# Tuning a minibinder against a Cyanobacteriota phosphopeptide-binding protein, substitution by substitution

The target is a phosphopeptide-binding protein from Cyanobacteriota; the sequence shown may be one domain of it.

Target: MLNLDPFRLASSPPTLVGQNPLLSDLLLAECNYDLNEISAIIEPLLIAPNRCQRTGFYIQAITTQQMGFLATNLVNDQLADVAPISSNWLIGRSQGCAIRVQHRTVSRRHAVIGHYPLGFYIADLGSLNGTWVNHCRLEPAQRVLLEDGDLIQFGVMKVEFFLTIRKIALAYADETACQSF

Starting binder, 69 residues: QLEPSNRFRIFIPYSMPPPDDDDDDDDDNRVYLTSTLTFPKSASFEEVFEAVHRVLVSFFRAWRRYRRR

Structure prediction before any mutation:
């Protein structure tokens, strides 16, 4: 008689790394993902806290040309998760914001970060106390392209922005080696 | 006043073709959706990778079965 421990069976999660890679690639490709890029997307997200030396708050953005990924430690533990609208991350005190900042100097709909194939932009949405990038205040409706290491400010909240561009990591390595000639 | 969270949140985008007409006009009518995952700051690479991969693969497997005849 085979007696299997139910907790051992229930506690043995399926390894996603061991799944059929070809089937996973086909499914991900139909939704504009490259399975081989997932690890490259995860690594910057886990490094971002160590890069955040000045403010303690960060937004890590990653683009694969077609898709924009975003991660942040601007998390309100008391609130349910709110999905952003498409490739736009609304920032503010409002419950509809994807990045919700509960500070009195932050407007309900303060700013938005949007995705471009090779980057991200930020725009102020008519905030009361303004939005700054690298100490320069954004004009109303002005879109500013964000770069890795930019300092963003919403009212008095300061946030470090990190950007990773993922295309073909091996192609970059080959190009660099060829340039050494 | 505000202190950094001991958690972080990832917004994972994905897109799908429109539900009906597939070849009439354009593929610009794709639907873009986002999944939100939240992790403790101490989460390992393997834990984050598994969660992200599971969400993407499981969602798209369900979508593929929905479209199959």
């Amino acid at each position: 008689m085979l007696n299997l421990d139910p907790f051992r069976l229930a506690s043995s999660p399926p390894t996603l790394v061991g799944q059929n890679p070809l089937l996973s690639d086909l499914l991900l490709a139909e939704c504009n993902y490259d399975l081989n890029e997932i690890s490259a997307i995860i690594e910057p997200l886990l490094i971002a806290p160590n890069r955040c030396q000045r403010t303690g708050f960060y937004i890590q953005a990653i683009t694969t040309q077609q898709m924009g990924f975003l991660a942040t430690n601007l998390v309100n533990d008391q609130l349910a998760d709110v999905a952003p609208i498409s490739s736009n991350w609304l920032i503010g005190r409002s419950q509809g914001c994807a990045i919700r900042v509960q500070h009195r100097t932050v407007s309900r709909r303060h700013a938005v970060i949007g995705h471009y194939p090779l980057g991200f932009y930020i725009a102020d949405l008519g905030s009361l106390n303004g939005t700054w990038v690298n100490h320069c205040r954004l004009e109303p409706a002005q879109r500013v392209l964000l770069e890795d290491g930019d300092l963003i400010q919403f009212g008095v909240m300061k946030v470090e922005f990190f950007l990773t561009i993922r295309k073909i990591a091996l192609a970059y390595a080959d190009e660099t080696a060829c340039q050494s000639f | 006043q505000l202190e950094p969270s001991n958690r972080f949140r990832i917004f994972i985008p994905y897109s799908m073709p429109p539900p009906d007409d597939d070849d009439d006009d354009d593929d610009d009518n794709r639907v873009y959706l986002t999944s939100t995952l939240t992790f403790p700051k101490s989460a390992s690479f393997e834990e984050v990778f598994e969660a992200v991969h599971r969400v993407l693969v499981s969602f798209f497997r369900a979508w593929r079965r929905y479209r199959r005849r």

Every structure and every binding outcome below is a computed prediction; nothing here has been measured in an assay.

## Arg9→Gln + Ser35→Arg

The predicted affinity of the Arg9→Gln + Ser35→Arg variant for the target is about maintained, so the parent stays as it was.

Residue 9 is in the binder's first strand. In the parent, Arg9 pairs backbone to backbone with target Thr72, rests on Val75 and forms a salt bridge with Asp81. Gln9 keeps the pairing and the Val75 contact, and its side chain hydrogen-bonds to the backbone of Asn76 instead of reaching Asp81. Arg35, in the second strand, now lies against Asp81 and Val82, where Ser35 had no steady contact. One polar interaction plausibly stands in for another. The binder also shifts, and Pro13 loses its backbone hydrogen bond to Tyr33.

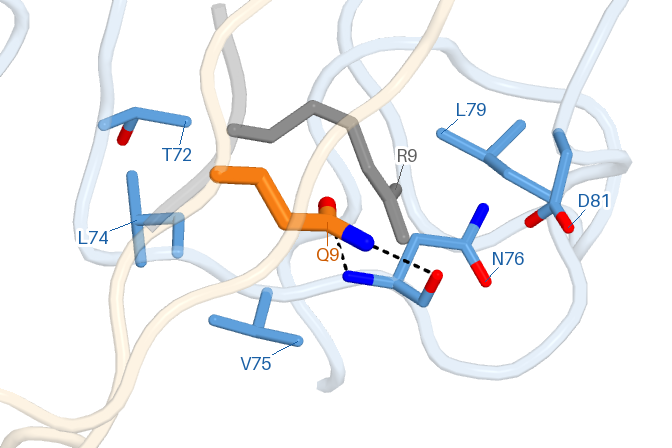
Close-up of Arg9→Gln, with the old side chain in gray, the new one in orange and target residues, including Thr72, Val75, Asn76 and Asp81, in blue. These views use one predicted model apiece and draw its polar contacts as dashes; only those that persist from model to model count as bonds in the text.

## Leu2→Ile + Phe8→Leu

Introduced into this binder, Leu2→Ile + Phe8→Leu is a predicted setback, and a large one. The parent is kept.

Leu2, in the N-terminal loop, sits against target Met157. Phe8, in the first strand, only grazes Leu46, Tyr58, Thr72, Asn73 and Val75. The model finds no bound arrangement for this candidate that can be trusted, so there are no new contacts to compare. Leucine is smaller than phenylalanine and lacks its ring, which may cost some packing, but the two changes are not separated.

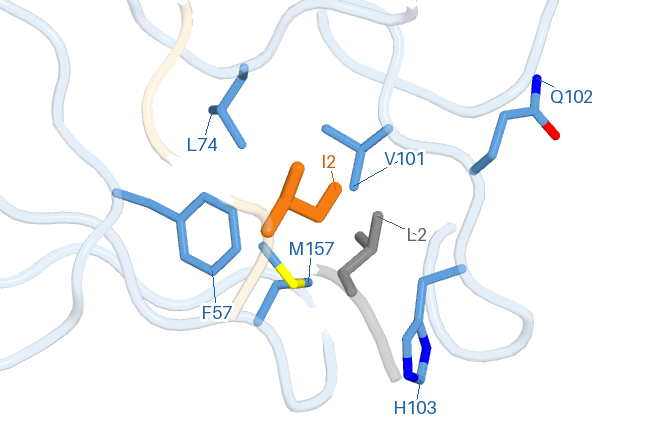
Close-up of Leu2→Ile, the variant laid onto the earlier design's pose, with target residues including Phe57, His103 and Met157.

## Phe11→Tyr + Phe45→Trp

In the Phe11→Tyr + Phe45→Trp variant, the binder's hold on the target is predicted to be far weaker. The parent does not change.

Phe11 is in the first strand, pairing through its backbone with target Leu70 while its ring packs against Leu70, Pro84, Trp89, Ala98 and Ile99. Phe45, on the helix, covers Ser39, Ile42 and Leu46. Both replacements are aromatic, yet the predicted complex is no longer reliable. Tyrosine brings a hydroxyl into a mostly greasy setting and tryptophan is bulkier than phenylalanine; either could be the problem, and this candidate can't say which.

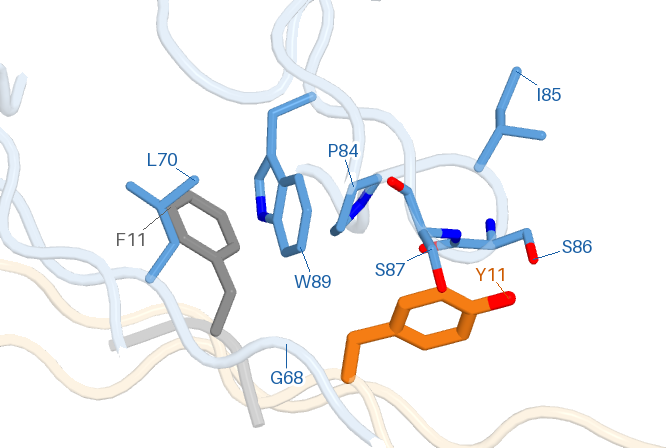
Close-up of Phe11→Tyr, the variant laid onto the earlier design's pose, with target residues including Leu70, Pro84 and Trp89.

## Glu50→Tyr + Phe60→Met

The interface with the target after Glu50→Tyr + Phe60→Met is predicted to be much less stable, so the parent carries on unchanged.

Both positions are on the helix. Glu50 has no steady target contact, whereas Phe60 packs on Leu27, Leu28, Cys31 and Tyr33. Again the model offers no dependable pose. Methionine is hydrophobic but has no aromatic ring, so it may fill this patch less well. That is only a suspicion, since Tyr50 arrives at the same time.

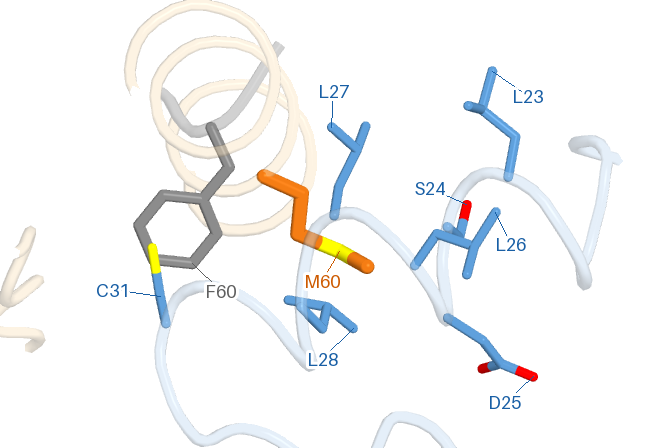
Close-up of Phe60→Met, the variant laid onto the earlier design's pose, with target residues including Leu27, Leu28 and Cys31.

## Arg9→Gln + Pro13→Lys

Quick pass on Arg9→Gln + Pro13→Lys: it is predicted to help binding. This candidate becomes the new parent, carrying Gln9 and Lys13 forward.

Gln9 makes the same switch as before, giving up Asp81 for the backbone of Asn76 while staying paired with Thr72. Further along the strand, Pro13 had a backbone hydrogen bond to Tyr33 and packed on Met67, Gly68 and Phe69. Lys13 instead pairs backbone to backbone with Gly68, hydrogen-bonds through its side chain to the backbone of Ser87, and packs on Ser87, Trp89 and His115. Next to it, Ser15 pairs with Gln66 and Tyr14 packs on Gln66 and Met67.

A likely contributor is that proline has no backbone NH to offer a neighbouring strand, while lysine does. Gln9 came out neutral alongside Arg35, but neither change has been tried alone.

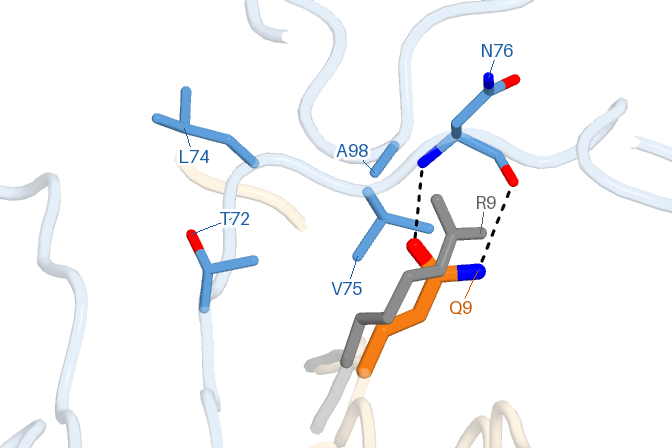
Close-up of Arg9→Gln, the old binder laid onto the new pose, with target residues including Thr72, Val75 and Asn76.

## Arg7→Glu + Val48→Lys

The predicted affinity of the Arg7→Glu + Val48→Lys variant for the target is greatly decreased, and the parent is retained.

In the parent, Arg7 of the first strand rests on target Val75 and forms a salt bridge with Asp77. Val48, on the helix, packs on Ile42. The candidate has no trustworthy pose. Glu7 would put a negative charge where the parent faces Asp77, and Lys48 would put a positive charge against a hydrophobic isoleucine. Both look unfavourable, and the pair can't be untangled.

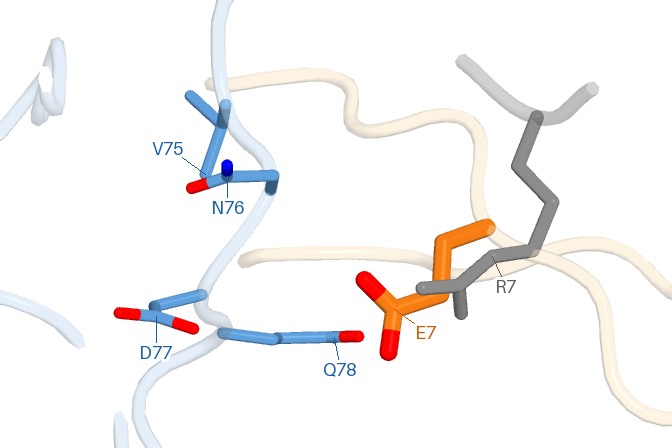
Close-up of Arg7→Glu, with target residues Val75, Asn76, Asp77 and Gln78.

## Arg30→Glu + Tyr66→Trp

Introduced into this binder, Arg30→Glu + Tyr66→Trp is a roughly neutral change for predicted binding. The parent stays.

Arg30 is in the loop before the second strand and Tyr66 is near the end of the helix. Neither holds a steady target contact in the parent, and neither replacement gains one. The pose moves a little and Thr34 comes off Pro84. Changing side chains that do no steady work at the interface would be expected to matter little, even when one of them reverses its charge.

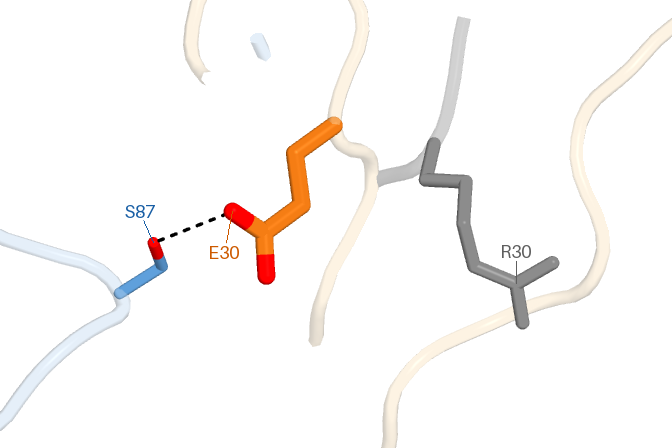
Close-up of Arg30→Glu, the old binder laid onto the new pose, with target residue Ser87.

## Val52→Leu + Arg64→His

In the Val52→Leu + Arg64→His variant, the binder's hold on the target is predicted to be about unchanged, so neither substitution is adopted.

On the helix, Val52 packs on target Ile42; the larger Leu52 keeps that contact and adds Phe69. Arg64 loses its salt bridge with Glu30, and His64 packs on Tyr172 instead. Other contacts are traded as the binder shifts: Ser5 pairs with Asn73 and Leu56 reaches Leu170, while Phe8 leaves Leu46. The extra hydrophobic contact may be offset by the lost charge pair.

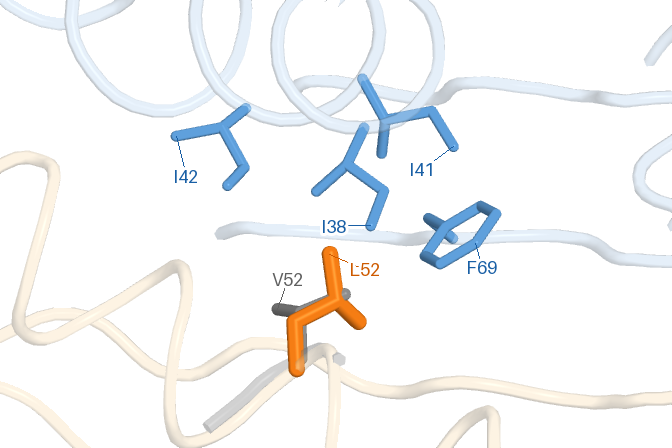
Close-up of Val52→Leu, the old binder laid onto the new pose, with target residues Ile38, Ile41, Ile42 and Phe69.

## Leu56→Ser + Arg67→Glu

The interface with the target after Leu56→Ser + Arg67→Glu is predicted to be less stable. The parent holds its place.

Leu56 is on the target-facing side of the helix, packed on Tyr33, Ile38 and Met67. Ser56 keeps only glancing contact with Cys31 and Met67. Residue 67, near the helix's end, has no steady contact either before or after. The likelier cause is therefore position 56, where a small polar side chain can't fill the hydrophobic space leucine occupied, though the charge reversal at 67 isn't excluded.

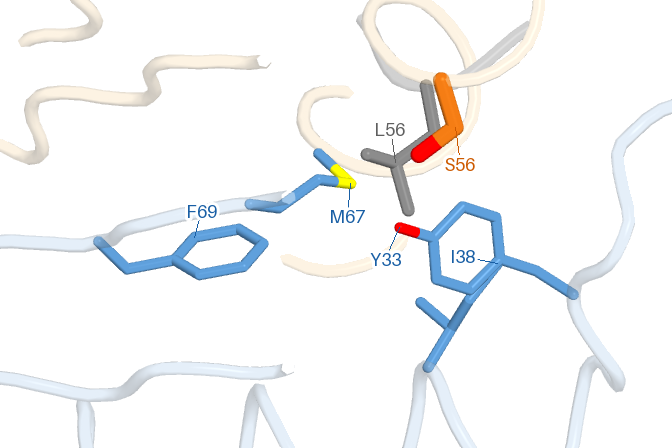
Close-up of Leu56→Ser, with target residues Tyr33, Ile38, Met67 and Phe69.

## Arg7→Asn + Val31→Lys

Quick pass on Arg7→Asn + Val31→Lys: it is predicted to be close to binding-neutral, and the parent remains.

Asn7 still rests on target Val75 but gives up the salt bridge with Asp77. Val31, in the loop, has no steady contact, and Lys31 finds none. The salt bridge therefore seems to contribute little to the prediction, perhaps because charges near water gain less from pairing.

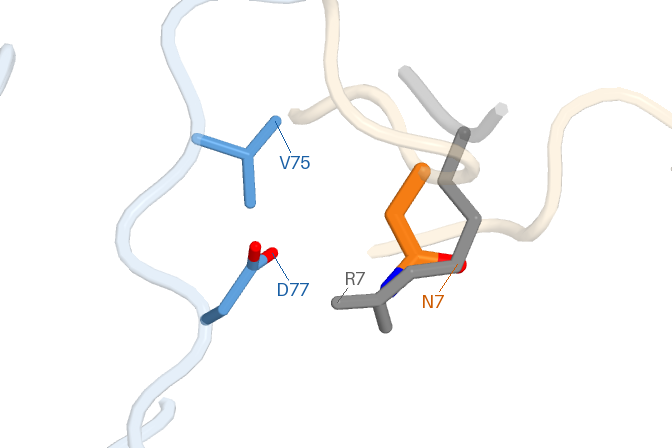
Close-up of Arg7→Asn, with target residues Val75 and Asp77.

## Arg7→Met + Arg30→Glu

The predicted affinity of the Arg7→Met + Arg30→Glu variant for the target is about maintained. The parent is still the same.

Met7, like Asn7, keeps Val75 and loses Asp77. Glu30 again has no steady contact, and Thr34 again leaves Pro84. An uncharged side chain at position 7 appears tolerable whether it is polar or hydrophobic.

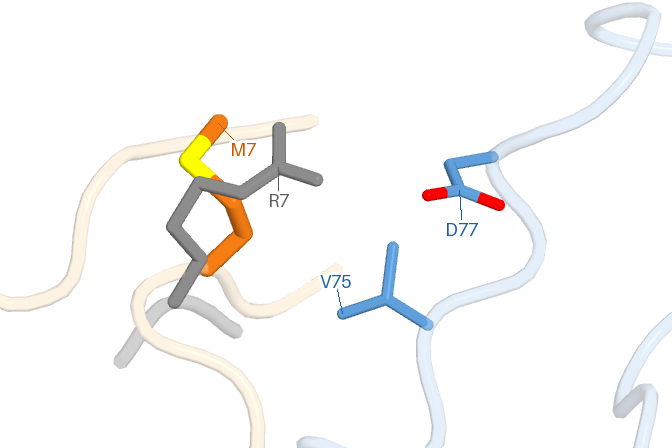
Close-up of Arg7→Met, with target residues Val75 and Asp77.

## Leu2→Phe + Ile10→Val

Introduced into this binder, Leu2→Phe + Ile10→Val is predicted to be about neutral for binding, and it is not carried forward.

Leu2 packs on target Phe57 and Met157. Phe2 keeps Met157 and exchanges Phe57 for His103. In the first strand, Val10 stays on Leu45 just as Ile10 did. Ser5 gains a hydrogen bond to Asp77, but Arg7 comes off Val75 and Phe8 off Leu46. Both substitutions keep a hydrophobic side chain in place, which fits the small net effect.

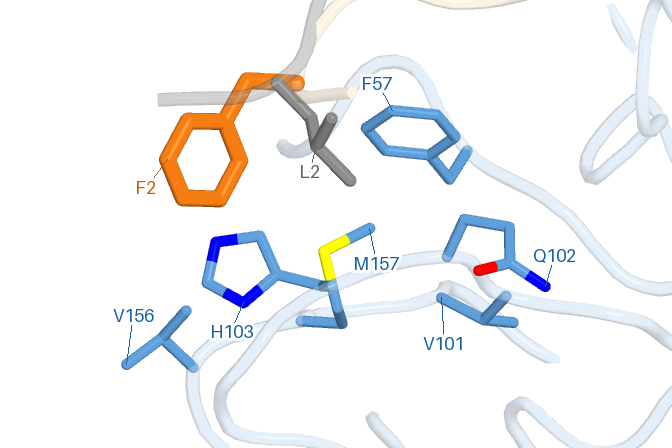
Close-up of Leu2→Phe, with target residues including Phe57, His103 and Met157.

## Asp27→Phe + His53→Lys

In the Asp27→Phe + His53→Lys variant, the binder's hold on the target is predicted to be stronger. This candidate becomes the parent, adding Phe27 and Lys53 to Gln9 and Lys13.

Asp27, in the long loop, has no steady contact; Phe27 packs on target His115, Tyr116 and Pro117. On the helix, His53 packed on Ile38, while Lys53 forms a salt bridge with Asp25 and lies on Leu28. The shifted pose also brings a salt bridge between Asp28 and Arg143, at the cost of Lys13's contact with His115. New aromatic packing and a new charge pair both plausibly help; their shares are unknown.

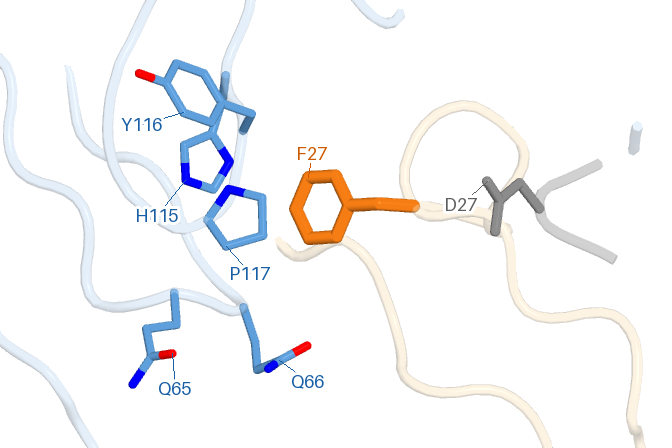
Close-up of Asp27→Phe, the old binder laid onto the new pose, with target residues including His115, Tyr116 and Pro117.

## Gln9→Lys + Leu33→Phe

The interface with the target after Gln9→Lys + Leu33→Phe is predicted to be less stable, so the parent keeps Gln9 and Leu33.

Lys9 retains the Thr72 pairing and Val75, but trades the hydrogen bond to Asn76's backbone for a salt bridge with Asp81. Phe33, in the second strand, packs on Pro6 as Leu33 did. Elsewhere, Pro17 leaves Leu170 and Tyr32 leaves Ser86. These contacts don't clearly explain the drop; they show only that a charge pair with Asp81 does not guarantee a gain.

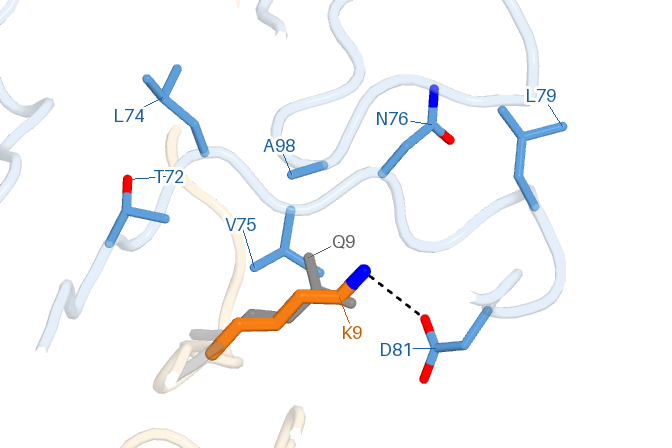
Close-up of Gln9→Lys, with target residues including Thr72, Val75, Asn76 and Asp81.

## Arg7→Met + Asp20→Arg

Quick pass on Arg7→Met + Asp20→Arg: it is predicted to be roughly binding-neutral, leaving the parent in place.

This time Met7 only brushes target Asn73 and Val75, and the Asp77 salt bridge is gone. Residue 20, in the long loop, has no steady contact as either aspartate or arginine. Pro17 also loses Gln66, and Tyr32 loses Ser86. The result agrees with the earlier uncharged replacements at position 7.

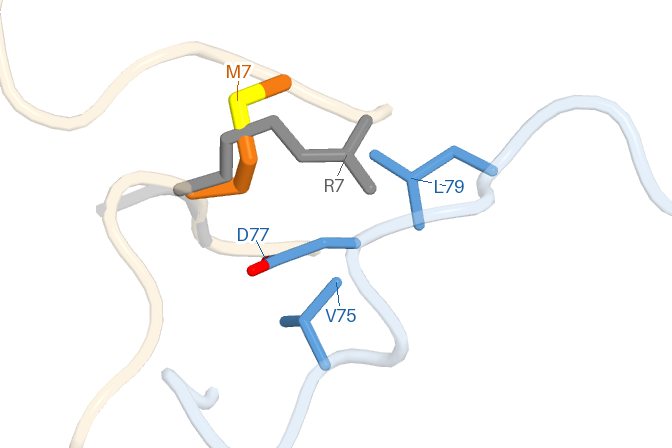
Close-up of Arg7→Met, with target residues Val75, Asp77 and Leu79.

## The best design

The overall best is the parent carrying Arg9→Gln, Pro13→Lys, Asp27→Phe and His53→Lys. It is predicted to bind far better than the starting binder.

Final binder: QLEPSNRFQIFIKYSMPPPDDDDDDDFDNRVYLTSTLTFPKSASFEEVFEAVKRVLVSFFRAWRRYRRR

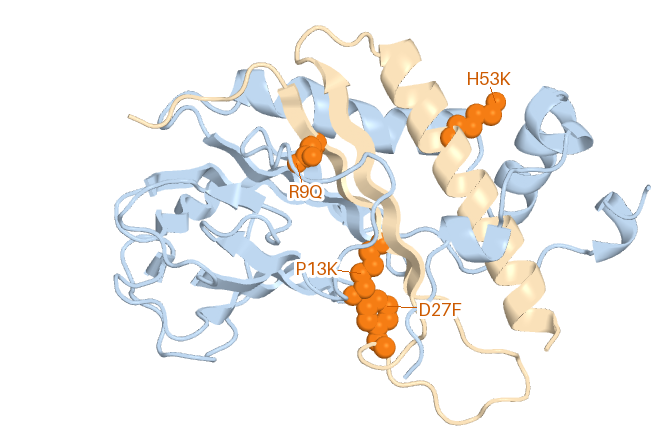
The whole final complex, with the target in pale blue, the binder in pale orange and the side chains that differ from the start shown as orange spheres.

## What this target wants from a binder

The predictions favor a first strand that pairs along the target's edge, with residues 9, 11, 13 and 15 meeting Thr72, Leu70, Gly68 and Gln66. Position 13 suits a residue that can pair there and also reach Ser87, as lysine does. Position 9 suits glutamine, though its benefit was never isolated. Phe11 is best left alone, with the caution that its one replacement came paired with another.

The helix needs a hydrophobic face. Phe45, Val48, Phe49, Val52, Leu56 and Phe60 cover a patch that includes Leu27, Leu28, Tyr33, Ile38 and Ile42. Leucine is tolerated at 52, but a small polar residue at 56 is a probable loss, and changes at 45, 48 and 60 all fell within strongly unfavourable pairs. At the patch's rim, lysine at 53 can meet Asp25.

In the long loop, an aromatic residue at 27 gains a surface at His115, Tyr116 and Pro117. Position 2 accepts phenylalanine as well as leucine. Position 7 tolerates arginine, asparagine or methionine, but a negative charge facing Asp77 is best avoided. Positions with no steady contact, such as 20 and 30, offer little to gain from the swaps tried here.